# Reading a minibinder's interface with an alkylated DNA repair protein

The target is an alkylated DNA repair protein from Gammaproteobacteria, or possibly one domain of it. Its site consists mostly of loops and strands that mix hydrophobic and charged side chains.

Target sequence: MRLERPSLPDAELLLYHDFIAADEQQLLLAQLSDEVDWRQDRIRLFGRECLIPRLQQFQGEPELSYRYSGLLLTASPWHPRVADLRRRLAQLEPTPFNCVLLNLYRDGDDSMGWHSDDEPELGTDPVIASLSLGAARDFVLRHRQDPTQAKLTLRLEPGSLLLMRGPTQHHWQHALPRRRRVSAPRINLTFRRILR

Starting minibinder, 92 residues: HYSPLQQAMIDAVTQDINDTRELRKVTEMTLFTLEEENGGGEVADPDFPGDPDLTEEEKASDFAFMAIQRAAIAALDAKLAVLYAELAALKQ

Computed backbone of the complex, before any changes:
């Protein structure tokens, strides 16, 4: 496991490569692809309803809910492999994560637009843990306040864990842009702590 | 510190702020995505090369939809300004 520390102002990023071993990665990708109840949610925008450009499922503590991307997500029970990953994550990051949003990007046409994880129920300066399986995808960050600040592109390879800490969500947006050359699926697990 | 009635009013305005911010966030995310797919609103960015398969009709439809989203964001910002002023008044 190798640690990379991208240097950005107003941010704290830690990128762990090979948090999950390569042979375990393929097993996890297959199990989660088959066993998670993936849904393509619909959001209501002014003048039309749109399908989100990915599939997702929210898991966590019983009765927990999370308002995210114009949706109210209610927690499903932890998948056993996801619960194990949460326990392994706890050995590295002590934040008591109580939920996870699983995202399935079916291929490179699936994406996530520019946003920050800054919902009030996450509190000030939330710690966000982002675990990647399957196809590598580009993860792009841009500064919310300073247009002269250069963007950062991280390649999130399978088995990698990105921790976003400190003031990152207050100062930076992130996105997963479309990459038409990518034909294989990616599963992302984003662990958060929702304050009660 | 606050009476039960005052606290209830604060909670209601706070909830309306949070709902309005969330709607603004998803509206803005959608606007950014459409701008990037249509190549409008930015200098050439290799991370966001646009969607070469969009027809002229699709581009025109997207531009009309983007105009609606920009107007919606302006209206949501105006609403947030009012709600923040209301919250501040309740907390005096």

All structures and binding effects here are predicted by computation, and none is measured in a laboratory. Each design mutates the template, meaning the best binder so far, and its mutations carry forward only if it becomes the new template.

## The binder's helices and connecting loop

Binder Phe65, in helix 2, rests against target Leu45 and Arg48. Would you estimate that p.Phe65Glu strengthens, weakens or preserves binding?

Prediction: Weakens it greatly. No reliable pose emerges, probably because a carboxylate cannot replace an aromatic ring against leucine.

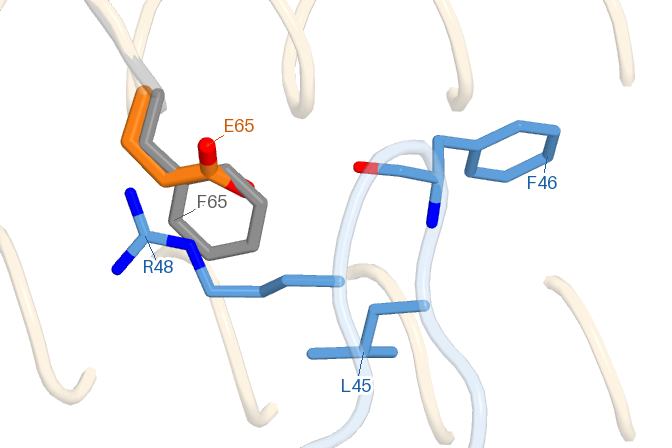
The p.Phe65Glu variant is laid onto the template's pose near target Leu45, Phe46 and Arg48, with the old side chain gray, the new one orange and target residues blue. Here and below, any dashes link polar atoms that lie close in one sampled model; the text goes by what most predictions agree on, which may be fewer bonds.

Binder Phe32, in helix 1, contacts target Trp114, while loop residue Asp47 pairs with target Lys151 and Arg179 near the like-charged Asp138. Imagine introducing p.Phe32Pro and p.Asp47Gly. How would affinity compare?

Prediction: Roughly unchanged. Pro32 grazes target Arg178, and Gly47 has no lasting partner. The pose shifts, and a new salt bridge from binder Glu28 to target Arg142 may help offset the losses.

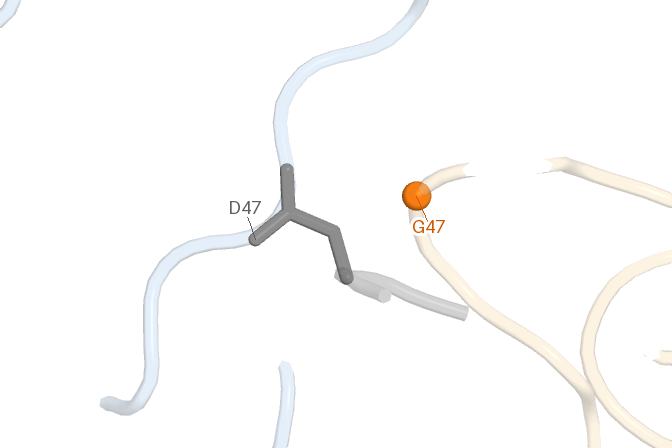
The p.Asp47Gly site is shown with the old binder laid onto the new pose.

Binder Arg21, in helix 1, brushes target Asp118 and Pro120. Does p.Arg21Lys weaken or strengthen binding?

Prediction: Neither; it holds about steady. Lysine keeps the charge but makes no stable contact, suggesting that these light touches contribute little.

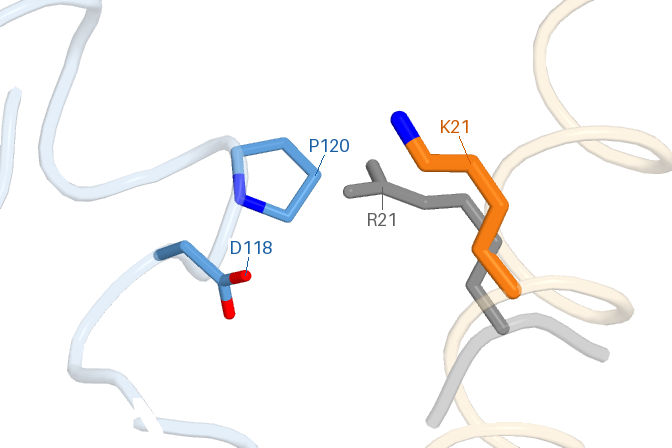
Mutation p.Arg21Lys appears with target Asp118 and Pro120.

Binder Glu22, in helix 1, lies against target Arg67 and Gly70 and hydrogen-bonds to the Ser69 and Gly70 backbone. Is the p.Glu22Ala design a poorer binder?

Prediction: No, a roughly equivalent one. Alanine only skims Gly70. Relief of repulsion from nearby target Glu119 may balance the lost bonds.

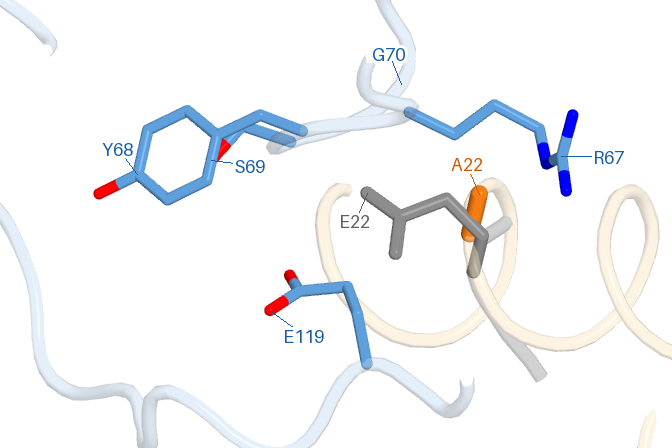
Mutation p.Glu22Ala appears with target Arg67, Ser69, Gly70 and Glu119.

Binder Glu28, in helix 1, just reaches target Gln173. What is your best estimate of the effect of p.Glu28Lys?

Prediction: Binding weakens, and the pose is uncertain. That faint contact does not explain the loss, though repulsion from target Arg142 might.

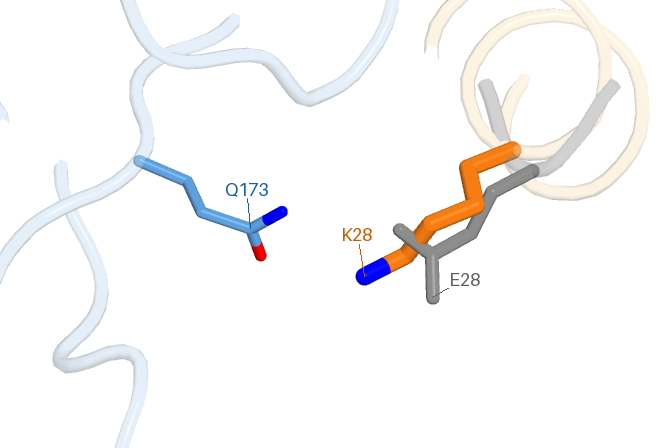
Mutation p.Glu28Lys is shown beside target Gln173.

Binder Ser61, in helix 2, grazes target Arg48. If a design differs only by p.Ser61Glu, how does its affinity compare?

Prediction: Comparable affinity. Glutamate also only grazes Arg48, apparently too poorly placed for a salt bridge.

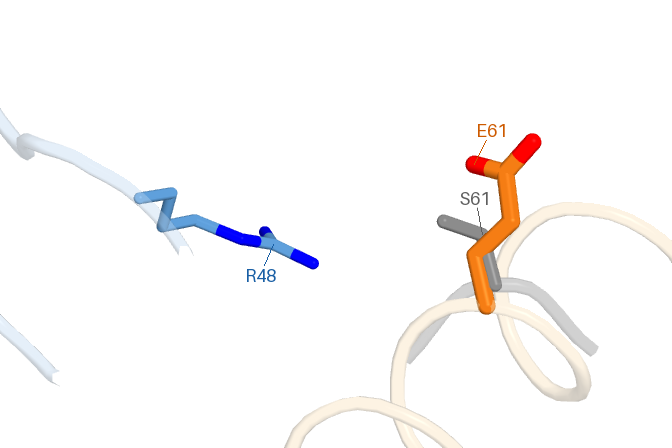
Mutation p.Ser61Glu is shown beside target Arg48.

## Around the target's Trp114 loop

Binder Met29, in helix 1, lies across target Gly113 and His115. Does p.Met29Gly weaken or strengthen binding?

Prediction: Weakens it sharply, leaving no dependable pose. Glycine probably costs both side-chain packing and helix stability.

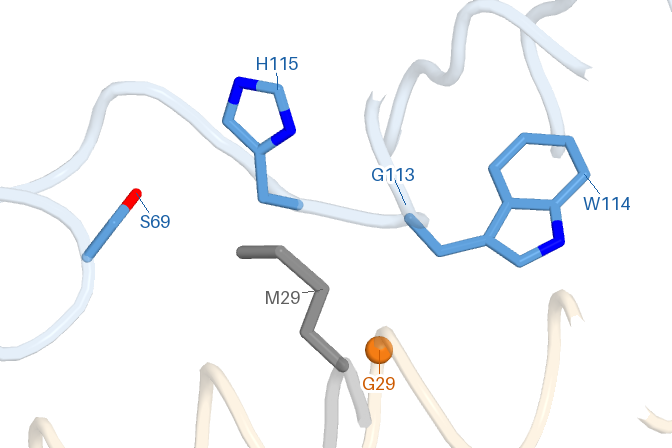
Mutation p.Met29Gly appears with target Ser69, Gly113, Trp114 and His115.

Binder Glu36, in helix 1, lacks a steady partner, and Leu76, in helix 2, brushes target Phe46. Is the design with p.Glu36Leu and p.Leu76Phe a poorer binder?

Prediction: No, a better one, and it becomes the template. Leu36 meets target Gly113 and Trp114, while Phe76 settles against Phe46. Added nonpolar packing plausibly helps, but either mutation could be responsible.

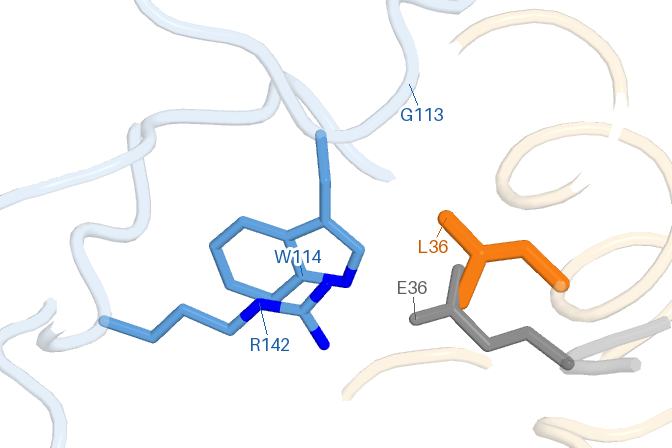
Mutation p.Glu36Leu appears with target Gly113, Trp114 and Arg142.

In helix 1, binder Arg21 skims target Pro120, while binder Lys25 forms salt bridges with target Asp118 and Glu119 and hydrogen-bonds to the Ser116 backbone. Do p.Arg21Val and p.Lys25Leu together strengthen, weaken or preserve binding?

Prediction: They weaken it greatly. The binder adopts a different pose, with Val21 unengaged and Leu25 against target Leu45, Phe46 and Arg48. Losing lysine's charged anchor is a likely cause, though it is not tested alone.

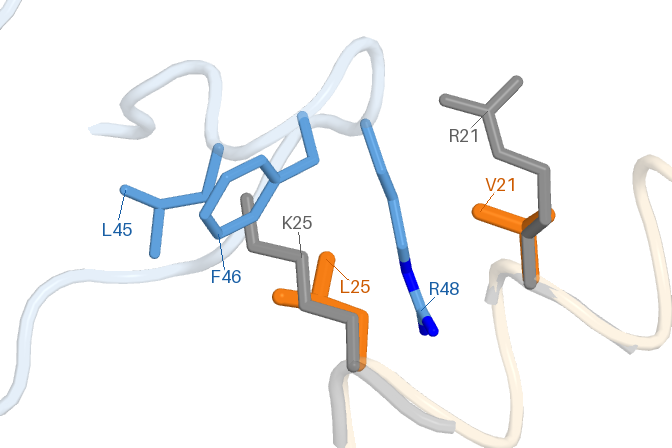
Mutations p.Lys25Leu and p.Arg21Val appear with target Leu45, Phe46 and Arg48, the old binder laid onto the new pose.

Binder Glu28 lightly touches target Gln173, and the binder's loop residue Phe48 nestles among target Trp114, Val140, Ala175 and Pro177. Imagine adding p.Glu28Arg and p.Phe48Leu. How would affinity compare?

Prediction: Much lower affinity. Arg28 still grazes Gln173, Leu48 keeps only Trp114 and Pro177, and binder Leu36 loses Trp114. Reduced packing and the charge reversal may both contribute.

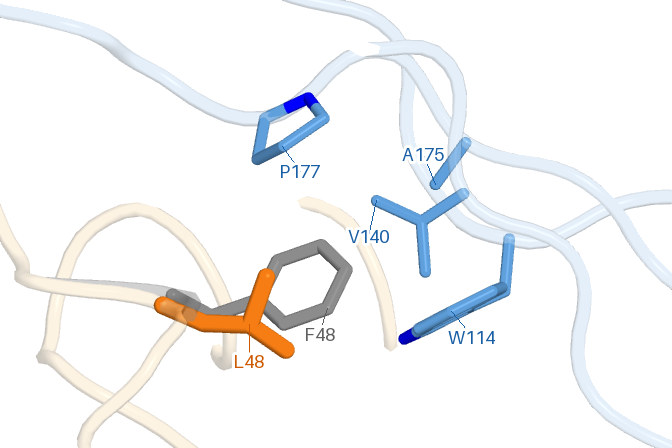
Mutation p.Phe48Leu appears with target Trp114, Val140, Ala175 and Pro177.

## The site's charged residues

Binder Glu22 now packs and forms a salt bridge with target Arg67, while Pro49, in the binder's loop, brushes target Arg178 and Arg179. Do p.Glu22Asp and p.Pro49Lys weaken or strengthen binding?

Prediction: They strengthen it greatly, and both join the template. Asp22 only skims target Ser69 and Gly70, and Lys49 has no stable partner, so their own contacts do not explain the gain. It may come from a shifted pose, in which binder Arg21 bonds to target Asp118 and binder Asn18 meets target Pro120.

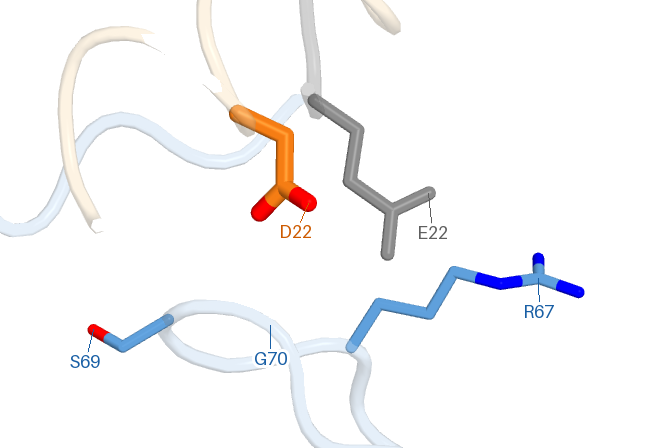
Mutation p.Glu22Asp appears with target Arg67, Ser69 and Gly70.

Binder loop residue Glu42 forms salt bridges with target Arg142 and Lys151, and binder Phe65 now covers target Leu45, Phe46, Arg48 and Cys50. Is the design with p.Glu42Gln and p.Phe65Asp a poorer binder?

Prediction: Yes, far poorer, with no reliable pose. An acid at position 65 may suffice, as glutamate does earlier, though neutralizing Glu42 could add to the loss.

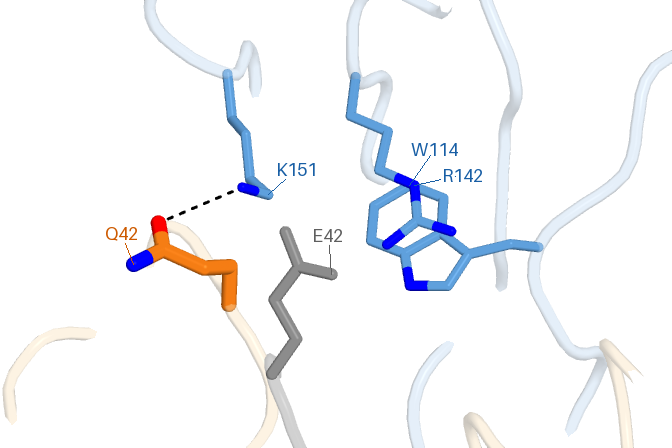
Mutation p.Glu42Gln appears with target Trp114, Arg142 and Lys151.

Binder Lys25 engages target His115, Ser116, Asp118 and Glu119, while binder Phe48 now leans on target Arg178 and Arg180. What is your estimate for p.Lys25His with p.Phe48Glu?

Prediction: Binding weakens greatly. The pose shifts, His25 hydrogen-bonds to the target's Ser69 backbone, and Glu48 pairs with both arginines. These bonds apparently cannot repay the combined loss of lysine's network and aromatic packing.

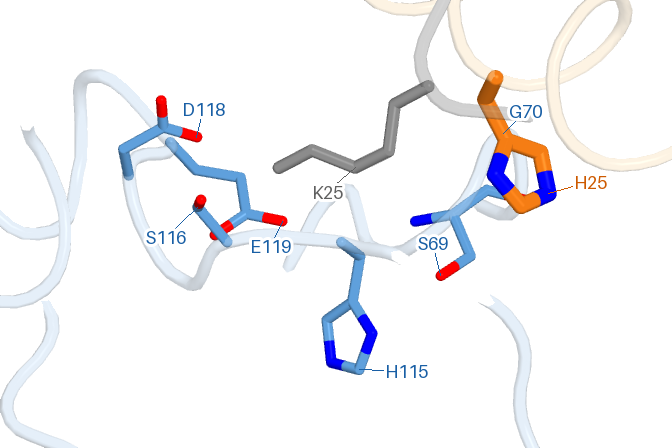
Mutation p.Lys25His appears with target Ser69, His115, Ser116, Asp118 and Glu119.

Binder Glu37, in helix 1, now scarcely reaches target Arg178. Picture the template with only p.Glu37Arg added. How would affinity compare?

Prediction: Much lower affinity. Arg37 finds no lasting partner, and binder Lys25 loses target His115 and Ser116. Repulsion near Arg178 may unsettle the helix.

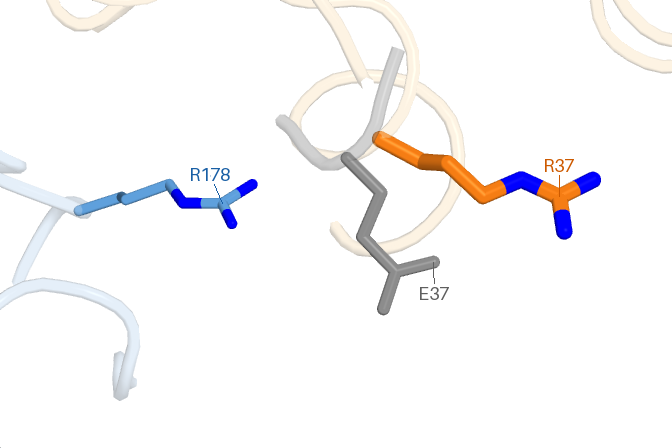
Mutation p.Glu37Arg is shown beside target Arg178.

Binder Asp62, in helix 2, forms a salt bridge with target Arg48. Does p.Asp62Tyr weaken or strengthen binding?

Prediction: Weakens it severely, and no convincing pose remains. The lost charge pair or the ring's bulk could be responsible.

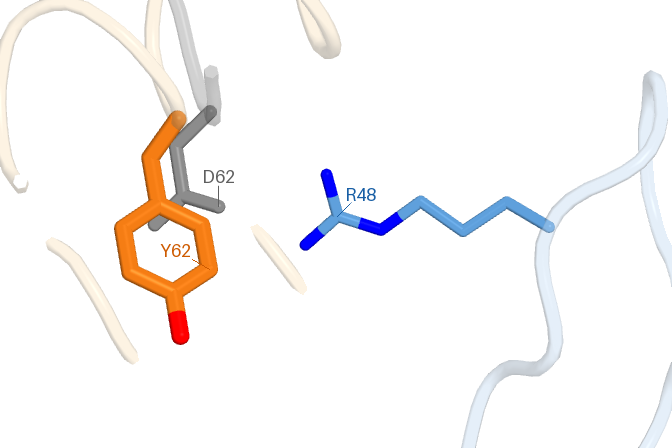
The p.Asp62Tyr variant is laid onto the template's pose beside target Arg48.

Binder Leu36 now rests against target Arg178. Is the p.Leu36Glu design, which restores the starting residue, a poorer binder?

Prediction: No, a better one, and it becomes the template. Glu36 lies against target Pro177 and Arg178 and hydrogen-bonds to Ser111 and the Arg178 backbone. Glutamate seems to suit the polar surroundings this position has in the shifted pose.

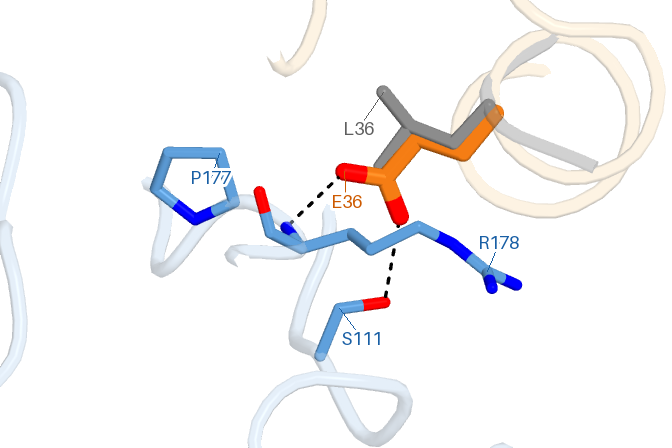
Mutation p.Leu36Glu appears with target Ser111, Pro177 and Arg178.

## The whole interface

The best design carries p.Glu22Asp, p.Pro49Lys and p.Leu76Phe. It is predicted to bind far better than the start, with a confidently modelled interface.

Final sequence: HYSPLQQAMIDAVTQDINDTRDLRKVTEMTLFTLEEENGGGEVADPDFKGDPDLTEEEKASDFAFMAIQRAAIAAFDAKLAVLYAELAALKQ

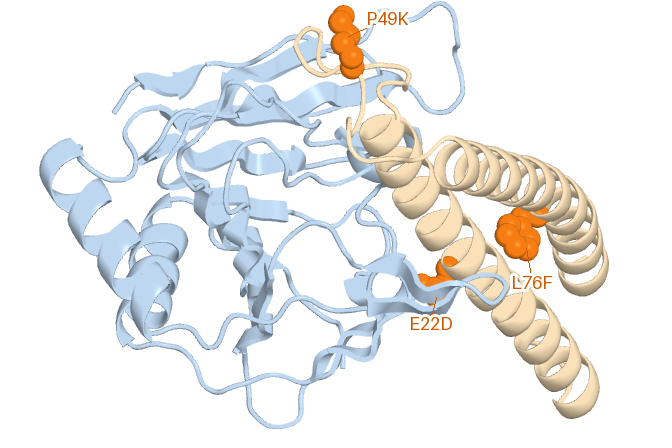
The final complex shows the target in pale blue and the binder in pale orange, with side chains that differ from the start as orange spheres.

On binder helix 2, the predictions favor hydrophobic cover for target Leu45 and Phe46, led by Phe65, together with an acid at position 62 facing target Arg48. Binder Phe76 extends that cover, although its benefit is never isolated.

On helix 1, they favor a substantial nonpolar side chain such as Met29 against target Gly113 and His115, and a hydrogen-bonding Glu36 in the final pose. Paired mutations also suggest keeping the positive Lys25 toward target Asp118 and Glu119, and the aromatic Phe48 in the binder's loop. Binder Asp22 and Lys49 are supported only as a pair.

The predictions argue against acids at binder position 65, glycine at 29, tyrosine at 62, and positive charges at 28 or 37, which lie near target arginines.